Designing a minibinder against a bacterial kinase

The target is 4-diphosphocytidyl-2-C-methyl-D-erythritol kinase from Cupriavidus metallidurans, an enzyme in the pathway that makes isoprenoid precursors. The site spans helices, strands and several loops, and offers a mix of hydrophobic patches, charged side chains and exposed backbone.

Target sequence: MTVGTALPPPELRNCPAPAKLNLFLHVTGRRPDGYHTLQTVFQLIDWSDTLHFHRRDDGVITRVTDIPGVPADTDLVVRAARAMQAASGTRFGVDIAIDKILPMGGGIGGGSSDAATTLLALNRLWGVNLPREELMRIGLSLGADVPVFVFGQNAFAEGVGEELTPVALPDSWFVVIHPRQHVPTAAIFSDERLTRNSPISIVADFAACTNKFAFGRNDLETIATAKFGEVARALEWLKNYSPHARMTGSGACVFARFEDEQTAQRVMERLPSEWDGRCVKSLSHHPLATFA

The starting minibinder has 82 residues: GVEEAIEYVEKFIENHVFANELERKVYELILEIMKEAKEEGSSEEQDEKIDDLYLFRQLILMAENDPEDYREILEYLEKEEK

Backbone model:
Amino acid sequence: MTVGTALPPPELRNCPAPAKLNLFLHVTGRRPDGYHTLQTVFQLIDWSDTLHFHRRDDGVITRVTDIPGVPADTDLVVRAARAMQAASGTRFGVDIAIDKILPMGGGIGGGSSDAATTLLALNRLWGVNLPREELMRIGLSLGADVPVFVFGQNAFAEGVGEELTPVALPDSWFVVIHPRQHVPTAAIFSDERLTRNSPISIVADFAACTNKFAFGRNDLETIATAKFGEVARALEWLKNYSPHARMTGSGACVFARFEDEQTAQRVMERLPSEWDGRCVKSLSHHPLATFA
Amino acid sequence: GVEEAIEYVEKFIENHVFANELERKVYELILEIMKEAKEEGSSEEQDEKIDDLYLFRQLILMAENDPEDYREILEYLEKEEK
């Protein structure tokens, strides 16, 4: 026990866990050395779950929010807290509350972002001050997308999430649509039509592209639109407003980029009522980036 | 050879910290297919299956905290064990 040492306040509230978009996603195949089968660029966006943390002195980690269908002991945020506790050797615990607004399974990284925000927040709340590189290593053990949120910048990504290179992206507004159709990852993977040999890109190829939102494609999108009619309908609808509209991740969300808020809002005003949509701004960095 | 590949994957499973049970099951299935190939002789179909499972591992590691998708992936993997 450290007596007389100033501790951080016992609470961090309103910690955002922003979503991401995949601006492209290429399945490049398995290399002979067993690494790097996917390439993507992650765009952080201003649409977030919100987490609240209260430090405990007894070492107990509790998710105090009920999330139907997600047992606490399997939840990435609880696993993140446990991993952080083990890596740092702290005696502290935490109560975690989550205001979940991001759709689960939407291709926007909500669960991975919640985990990353937990790592960043506990780094501050527990006063353990692990370097970002260590938090990213912990994040990789939790999931492939967790490291980019800890990295806290828009990034070109290769492999499992360990190969992140920062990229500069223009300020943007996005319309993001959830077509209310579940897209099983196994259904995408098991379809023989899935492209597995997209050419390998380097970050310089992307950086040199005049319209970064037209770069490449989402290789999973072709399968999703062929098999899931609402994904196809939402994407085609959105393409009427932006020809480069795309699915993010393995779906089901689709998105389009606009240069200004007013244009994005006009598109939102026309959104069919059977779909969920949101107009969101791009982020240049994670709101908690300075916590590592 | 196939013996060397089996040994490599067995050592990998022993030393790797798996992100979740789905990742573990993928590697166990790869190992099972390799052992079948040793016993029966390898085929192009088995090699393609192994390559696809490594890709599937990558997609599983991208999966979020979505219990419906987790269940569906697990069901798929269990079907492939048979």

Every structure here is computed, and every verdict on binding is a prediction drawn from that model rather than a measurement. Each new design is made from the best one so far, called the working design.

In the Q58→T + P67→M + D69→Y variant, predicted recognition of the target is poorer. In binder helix 3, Q58 rests against target L38 and V160, whereas the shorter threonine hydrogen bonds to the backbone of target H36. In helix 4, P67 lies against target G69 and V70, but methionine only grazes target T74. Tyrosine at 69 still touches target T185 without the aspartate's hydrogen bonds. The binder also shifts, so the blame is hard to assign.

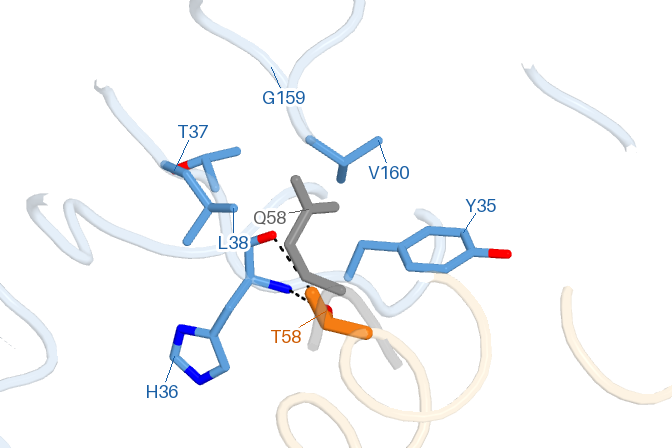
Q58→T near target H36, L38 and V160, with the old side chain in gray, the new one in orange and target residues in blue. Throughout, dashed lines are the polar contacts of just the one model drawn; the discussion ignores those that don't recur across predictions.

Should D51→Y be made, recognition is predicted to improve. The aspartate in helix 3 has no lasting contact with the target, while tyrosine settles against target R30 and G34. An aromatic ring suits the flat face of an arginine and the exposed backbone of a glycine, which probably explains the gain. This becomes the working design.

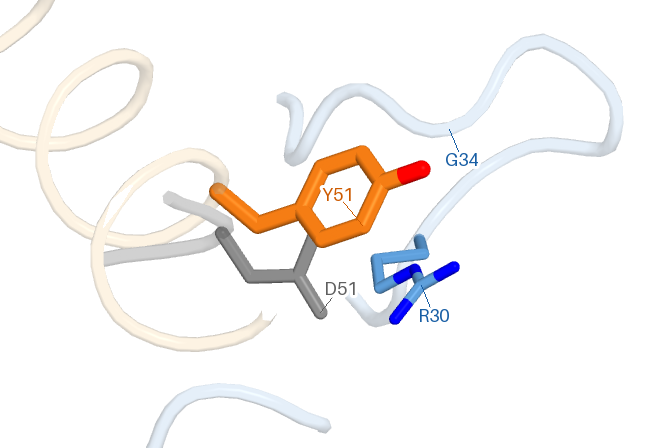
D51→Y beside target R30 and G34.

For the F56→L variant, we'd expect binding to be far weaker than the working design's. F56, in helix 3, covers both A186 and F189 on a target helix, and leucine reaches only F189. Neighboring binder L55 also loses target H36 and R196. Hydrophobicity alone seems insufficient here, and the ring's size and shape likely matter.

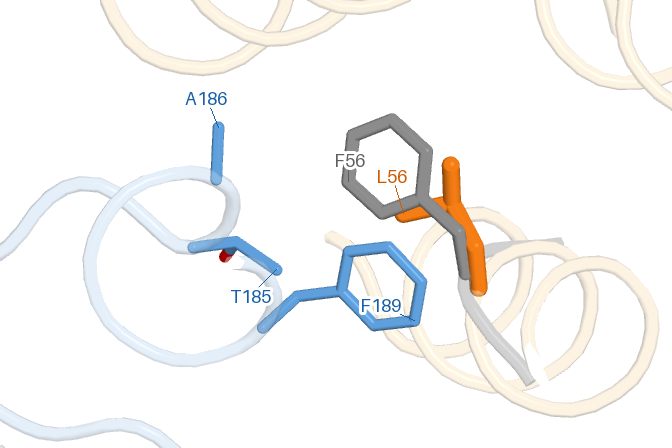
F56→L with target T185, A186 and F189.

In the models, A19→R + L53→I + A63→V appears to compromise binding. Loop residue 19 keeps its backbone hydrogen bond to target R79 but trades target L142 for L76. Position 53 in helix 3 stays out of contact. Loop residue 63 goes from brushing target T185 to pressing against T185, F189 and S250. The binder shifts, and its D52 loses a salt bridge to target R196, so the added bulk may cost more than it gains.

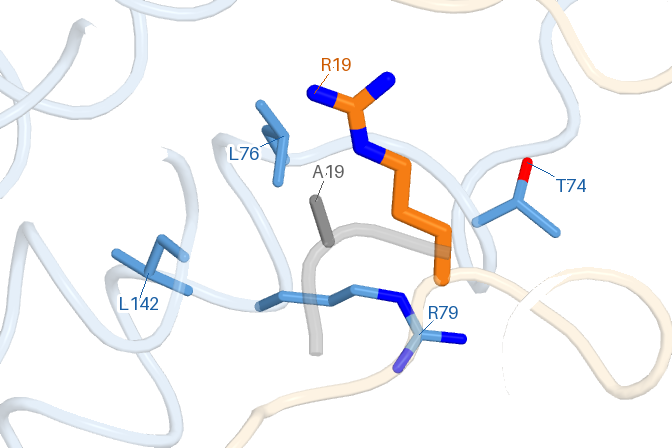
A19→R near target L76, R79 and L142, with the old binder laid onto the new pose.

In the Y8→E variant, predicted recognition is about the same. Neither side chain at this helix 1 position makes a steady target contact, which fits the neutral result. The working design keeps Y8.

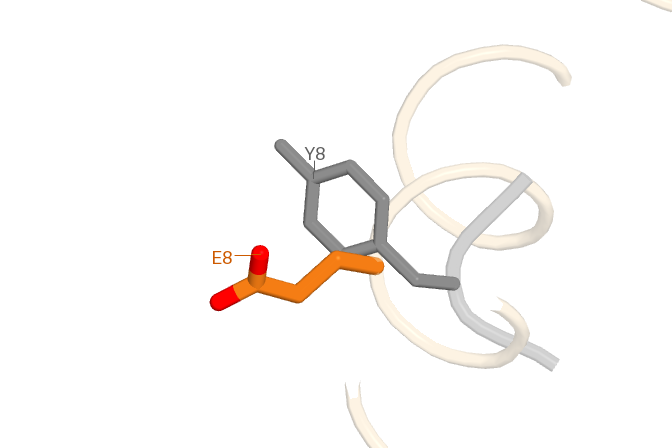
Y8→E, with no target residue close enough to draw.

Should Q58→L be made, recognition is expected to deteriorate. In the working design, Q58 hydrogen bonds to the backbone of target H36 and G159 while touching L38. Leucine fits against target T37, L38 and V160 but cannot form those bonds. The extra nonpolar contact apparently fails to make up for them.

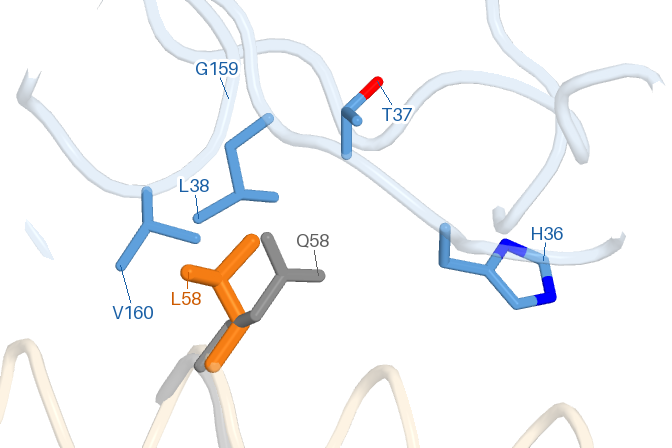
Q58→L among target H36, T37, L38, G159 and V160.

For Y51→W + F56→L + Y70→R, we'd expect much weaker binding than the working design's. Tryptophan keeps the tyrosine's contacts with target R30 and G34 and adds Y35. Leucine at 56 again loses target A186, and position 70 in helix 4 has no steady contact before or after. F56→L was very costly alone and could account for the drop, leaving the other two substitutions unjudged.

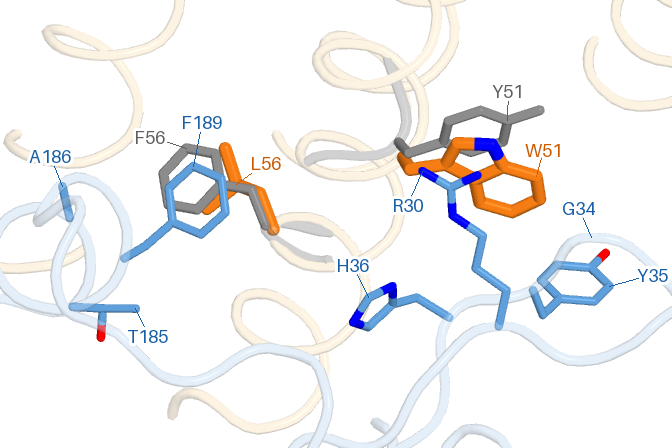
Y51→W and F56→L with target R30, G34, Y35, A186 and F189.

By the computation, K25→E appears to compromise binding severely. K25, in helix 2, has no steady target contact, yet with glutamate there the binder cannot be placed reliably. The contacts do not explain this, though the charge reversal might disturb the binder's own fold.

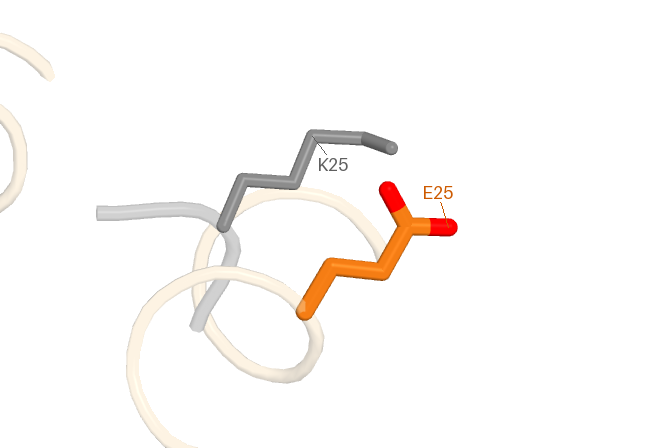
K25→E, with no target residue near enough to show.

In the D47→K + Q58→L + L61→H variant, modeled recognition is far poorer. All three sit in helix 3, where position 47 stays clear of the target. Leucine at 58 again gives up the glutamine's hydrogen bonds. Histidine at 61 touches target A144 but loses the backbone-to-backbone hydrogen bond that L61 makes with it. These polar losses may add up.

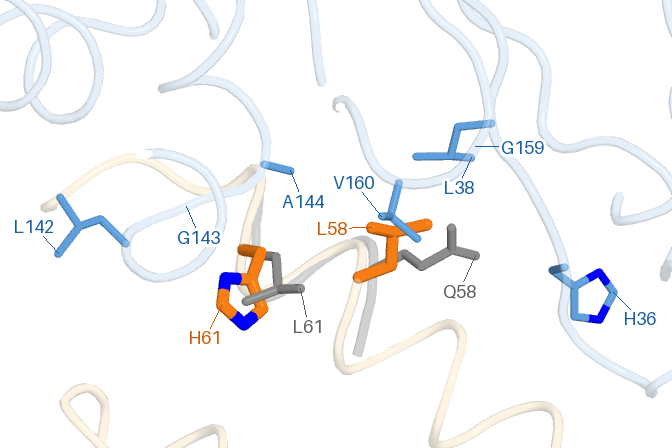
Q58→L and L61→H near target H36, L38, A144, G159 and V160.

Should A19→R be made alone, recognition is predicted to decline. Arginine preserves the alanine's contacts with target R79 and L142, reaches target L140 and S141, and hydrogen bonds to the L140 backbone. Elsewhere, binder P67 loses target M104. The contacts give no clear reason for the decline, although pinning down a long, charged side chain may carry a cost.

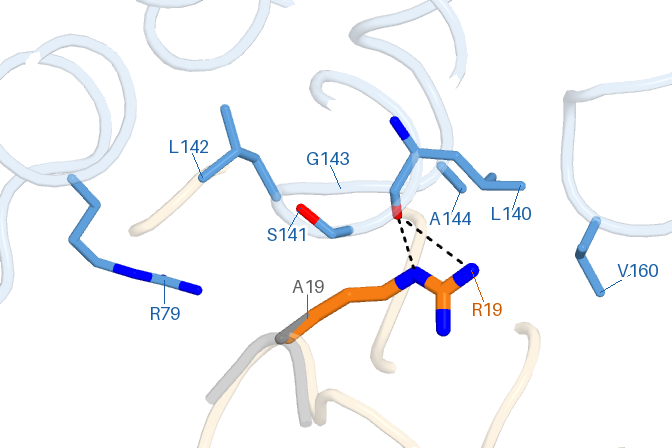
A19→R with target R79, L140, S141 and L142.

For Y8→E + M62→T + E64→S, we'd expect stronger binding than the working design's. E8 now hydrogen bonds to target Y35. At the end of helix 3, M62 leans on target L25, while threonine only skims target L38, A144 and D145. In the following loop, E64 hydrogen bonds to the backbone of target G109 and G111 but sits near the like charge of target D145. Serine merely brushes target G105.

Elsewhere, binder A5 and H16 gain hydrogen bonds to target Y35 and S141 respectively, while binder Q58 and L61 lose theirs to target G159 and A144. Removing the charge at 64 may let the binder settle more comfortably, but this design cannot divide the credit. All three substitutions join Y51 in the working design.

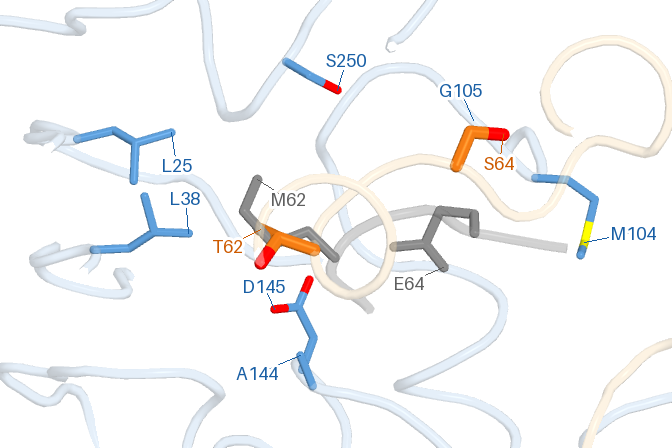
E64→S and M62→T near target L25, L38, G105, A144 and D145.

In the models, E44→N + L59→F + E68→Q appears to weaken binding sharply. Asparagine at 44, in helix 3, loses the salt bridge to target R30. Farther along that helix, L59 nestles against target L38, F189 and L220, while phenylalanine leaves L38 and adds T185, I188 and L194. Position 68 in helix 4 goes from no steady contact to grazing target H182. The lost charge pair and crowding at 59 are both plausible causes.

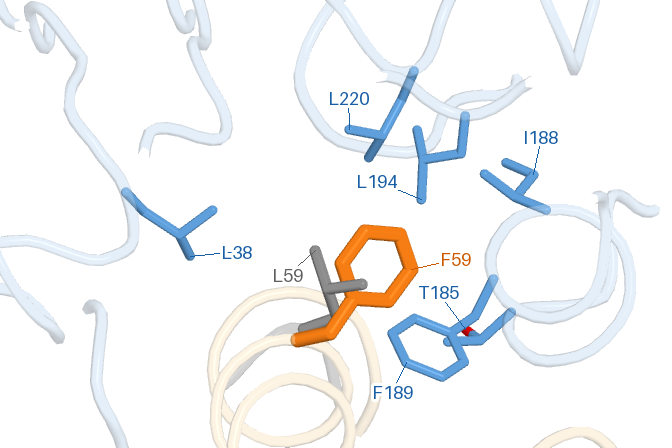
L59→F among target L38, T185, I188, F189, L194 and L220.

In the E8→I + E44→G + Y51→R variant, predicted recognition is much poorer. Isoleucine loses the hydrogen bond to target Y35, and glycine loses the salt bridge to target R30 and may loosen helix 3. Arginine at 51 still touches target Y35 and hydrogen bonds to the G34 backbone, but it puts a positive charge beside R30, where the ring used to lie. Binder E48 picks up a salt bridge to target R30, apparently too little to compensate.

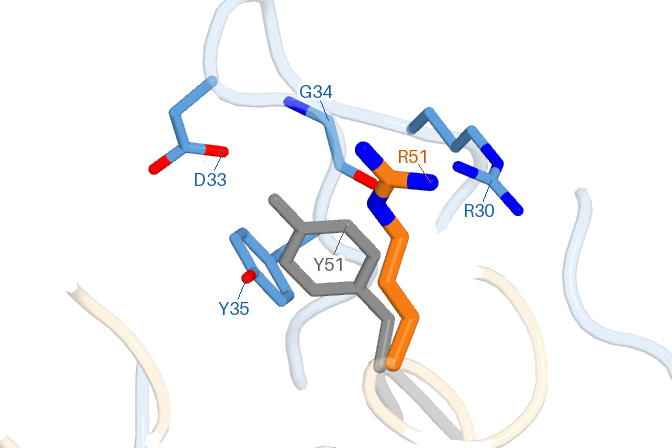
Y51→R beside target R30, D33, G34 and Y35.

Should F18→Q + F56→L + L61→V be made, recognition is expected to deteriorate greatly. In the working design, the backbone of loop residue F18 hydrogen bonds to target R79, F56 covers target A186 and F189, and L61 meets target V160. The variant has no trustworthy placement, so its contacts cannot be read. F56→L is a likely contributor, given its effect alone.

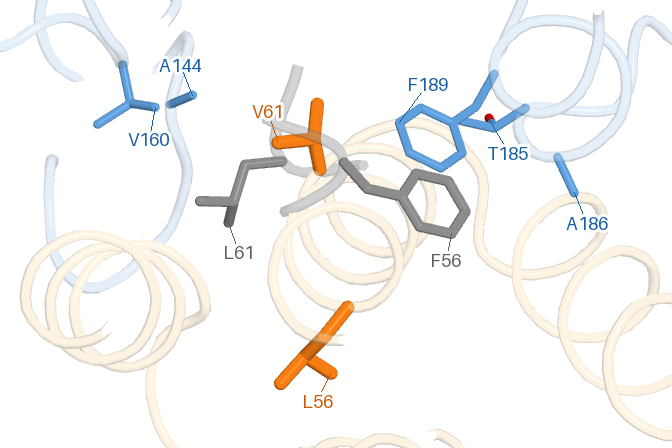
L61→V and F56→L near target V160, A186 and F189, with the variant laid onto the earlier design's pose.

For S64→E, we'd expect far weaker binding than the working design's. Where serine hardly meets target G105, the restored glutamate hydrogen bonds to the backbone of target G105, G107, I108 and G109. Meanwhile, binder A5 and H16 lose their bonds to target Y35 and S141. Drawing a charge out of water and into this glycine-rich loop may be costly, or may pull the binder away from other contacts. This reversal isolates position 64 and supports serine over glutamate in this background.

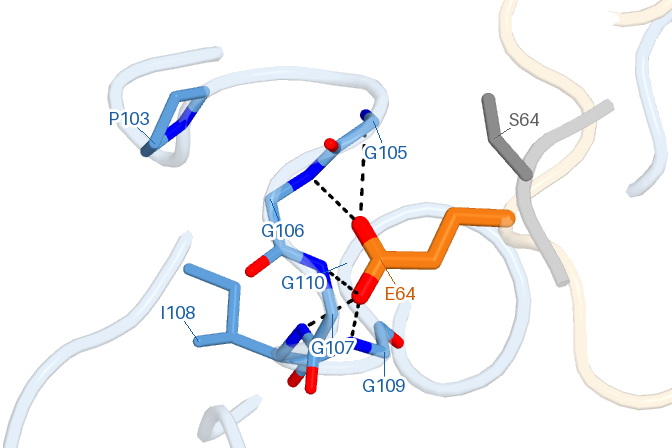
S64→E against the target loop from P103 to G110.

The best design overall carries Y8→E + D51→Y + M62→T + E64→S. It is predicted to bind far better than the start, and its interface is modeled with confidence.

Final sequence: GVEEAIEEVEKFIENHVFANELERKVYELILEIMKEAKEEGSSEEQDEKIYDLYLFRQLILTASNDPEDYREILEYLEKEEK

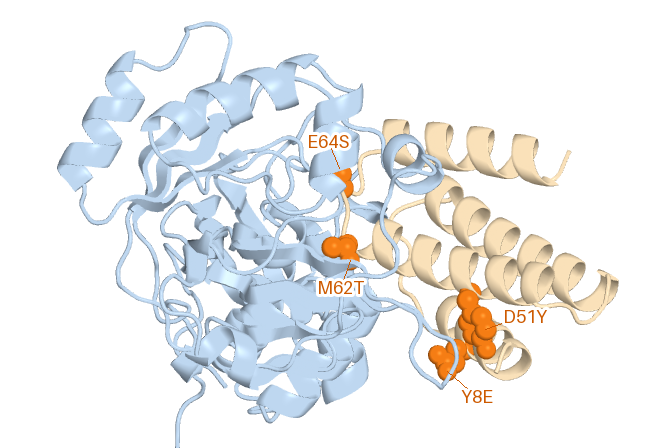
The whole final complex, with the target in pale blue, the binder in pale orange and side chains that differ from the start as orange spheres.

The predictions favor an interface built around binder helix 3. They prefer tyrosine at 51 against target R30, G34 and Y35, phenylalanine at 56 across target A186 and F189, and glutamine at 58 to hydrogen bond with the target backbone. Binder L55 and L59 supply hydrophobic contact, and the acidic E44 and D52 pair with target R30 and R196, though none of these four is tested alone. Around this core, binder A5 and E8 engage target Y35, the binder loop from 16 to 18 holds target R79 and S141, and binder D69, E72, I73 and Y76 line the target stretch from H182 to S190.

The predictions also favor a small, neutral serine at binder position 64, along with keeping A19 and K25. They disfavor glutamate at 25 or 64, leucine at 56 or 58, and arginine at 19. On this target, a substitution that adds local contacts can still lower predicted binding, so each one has to be judged by what happens across the whole interface.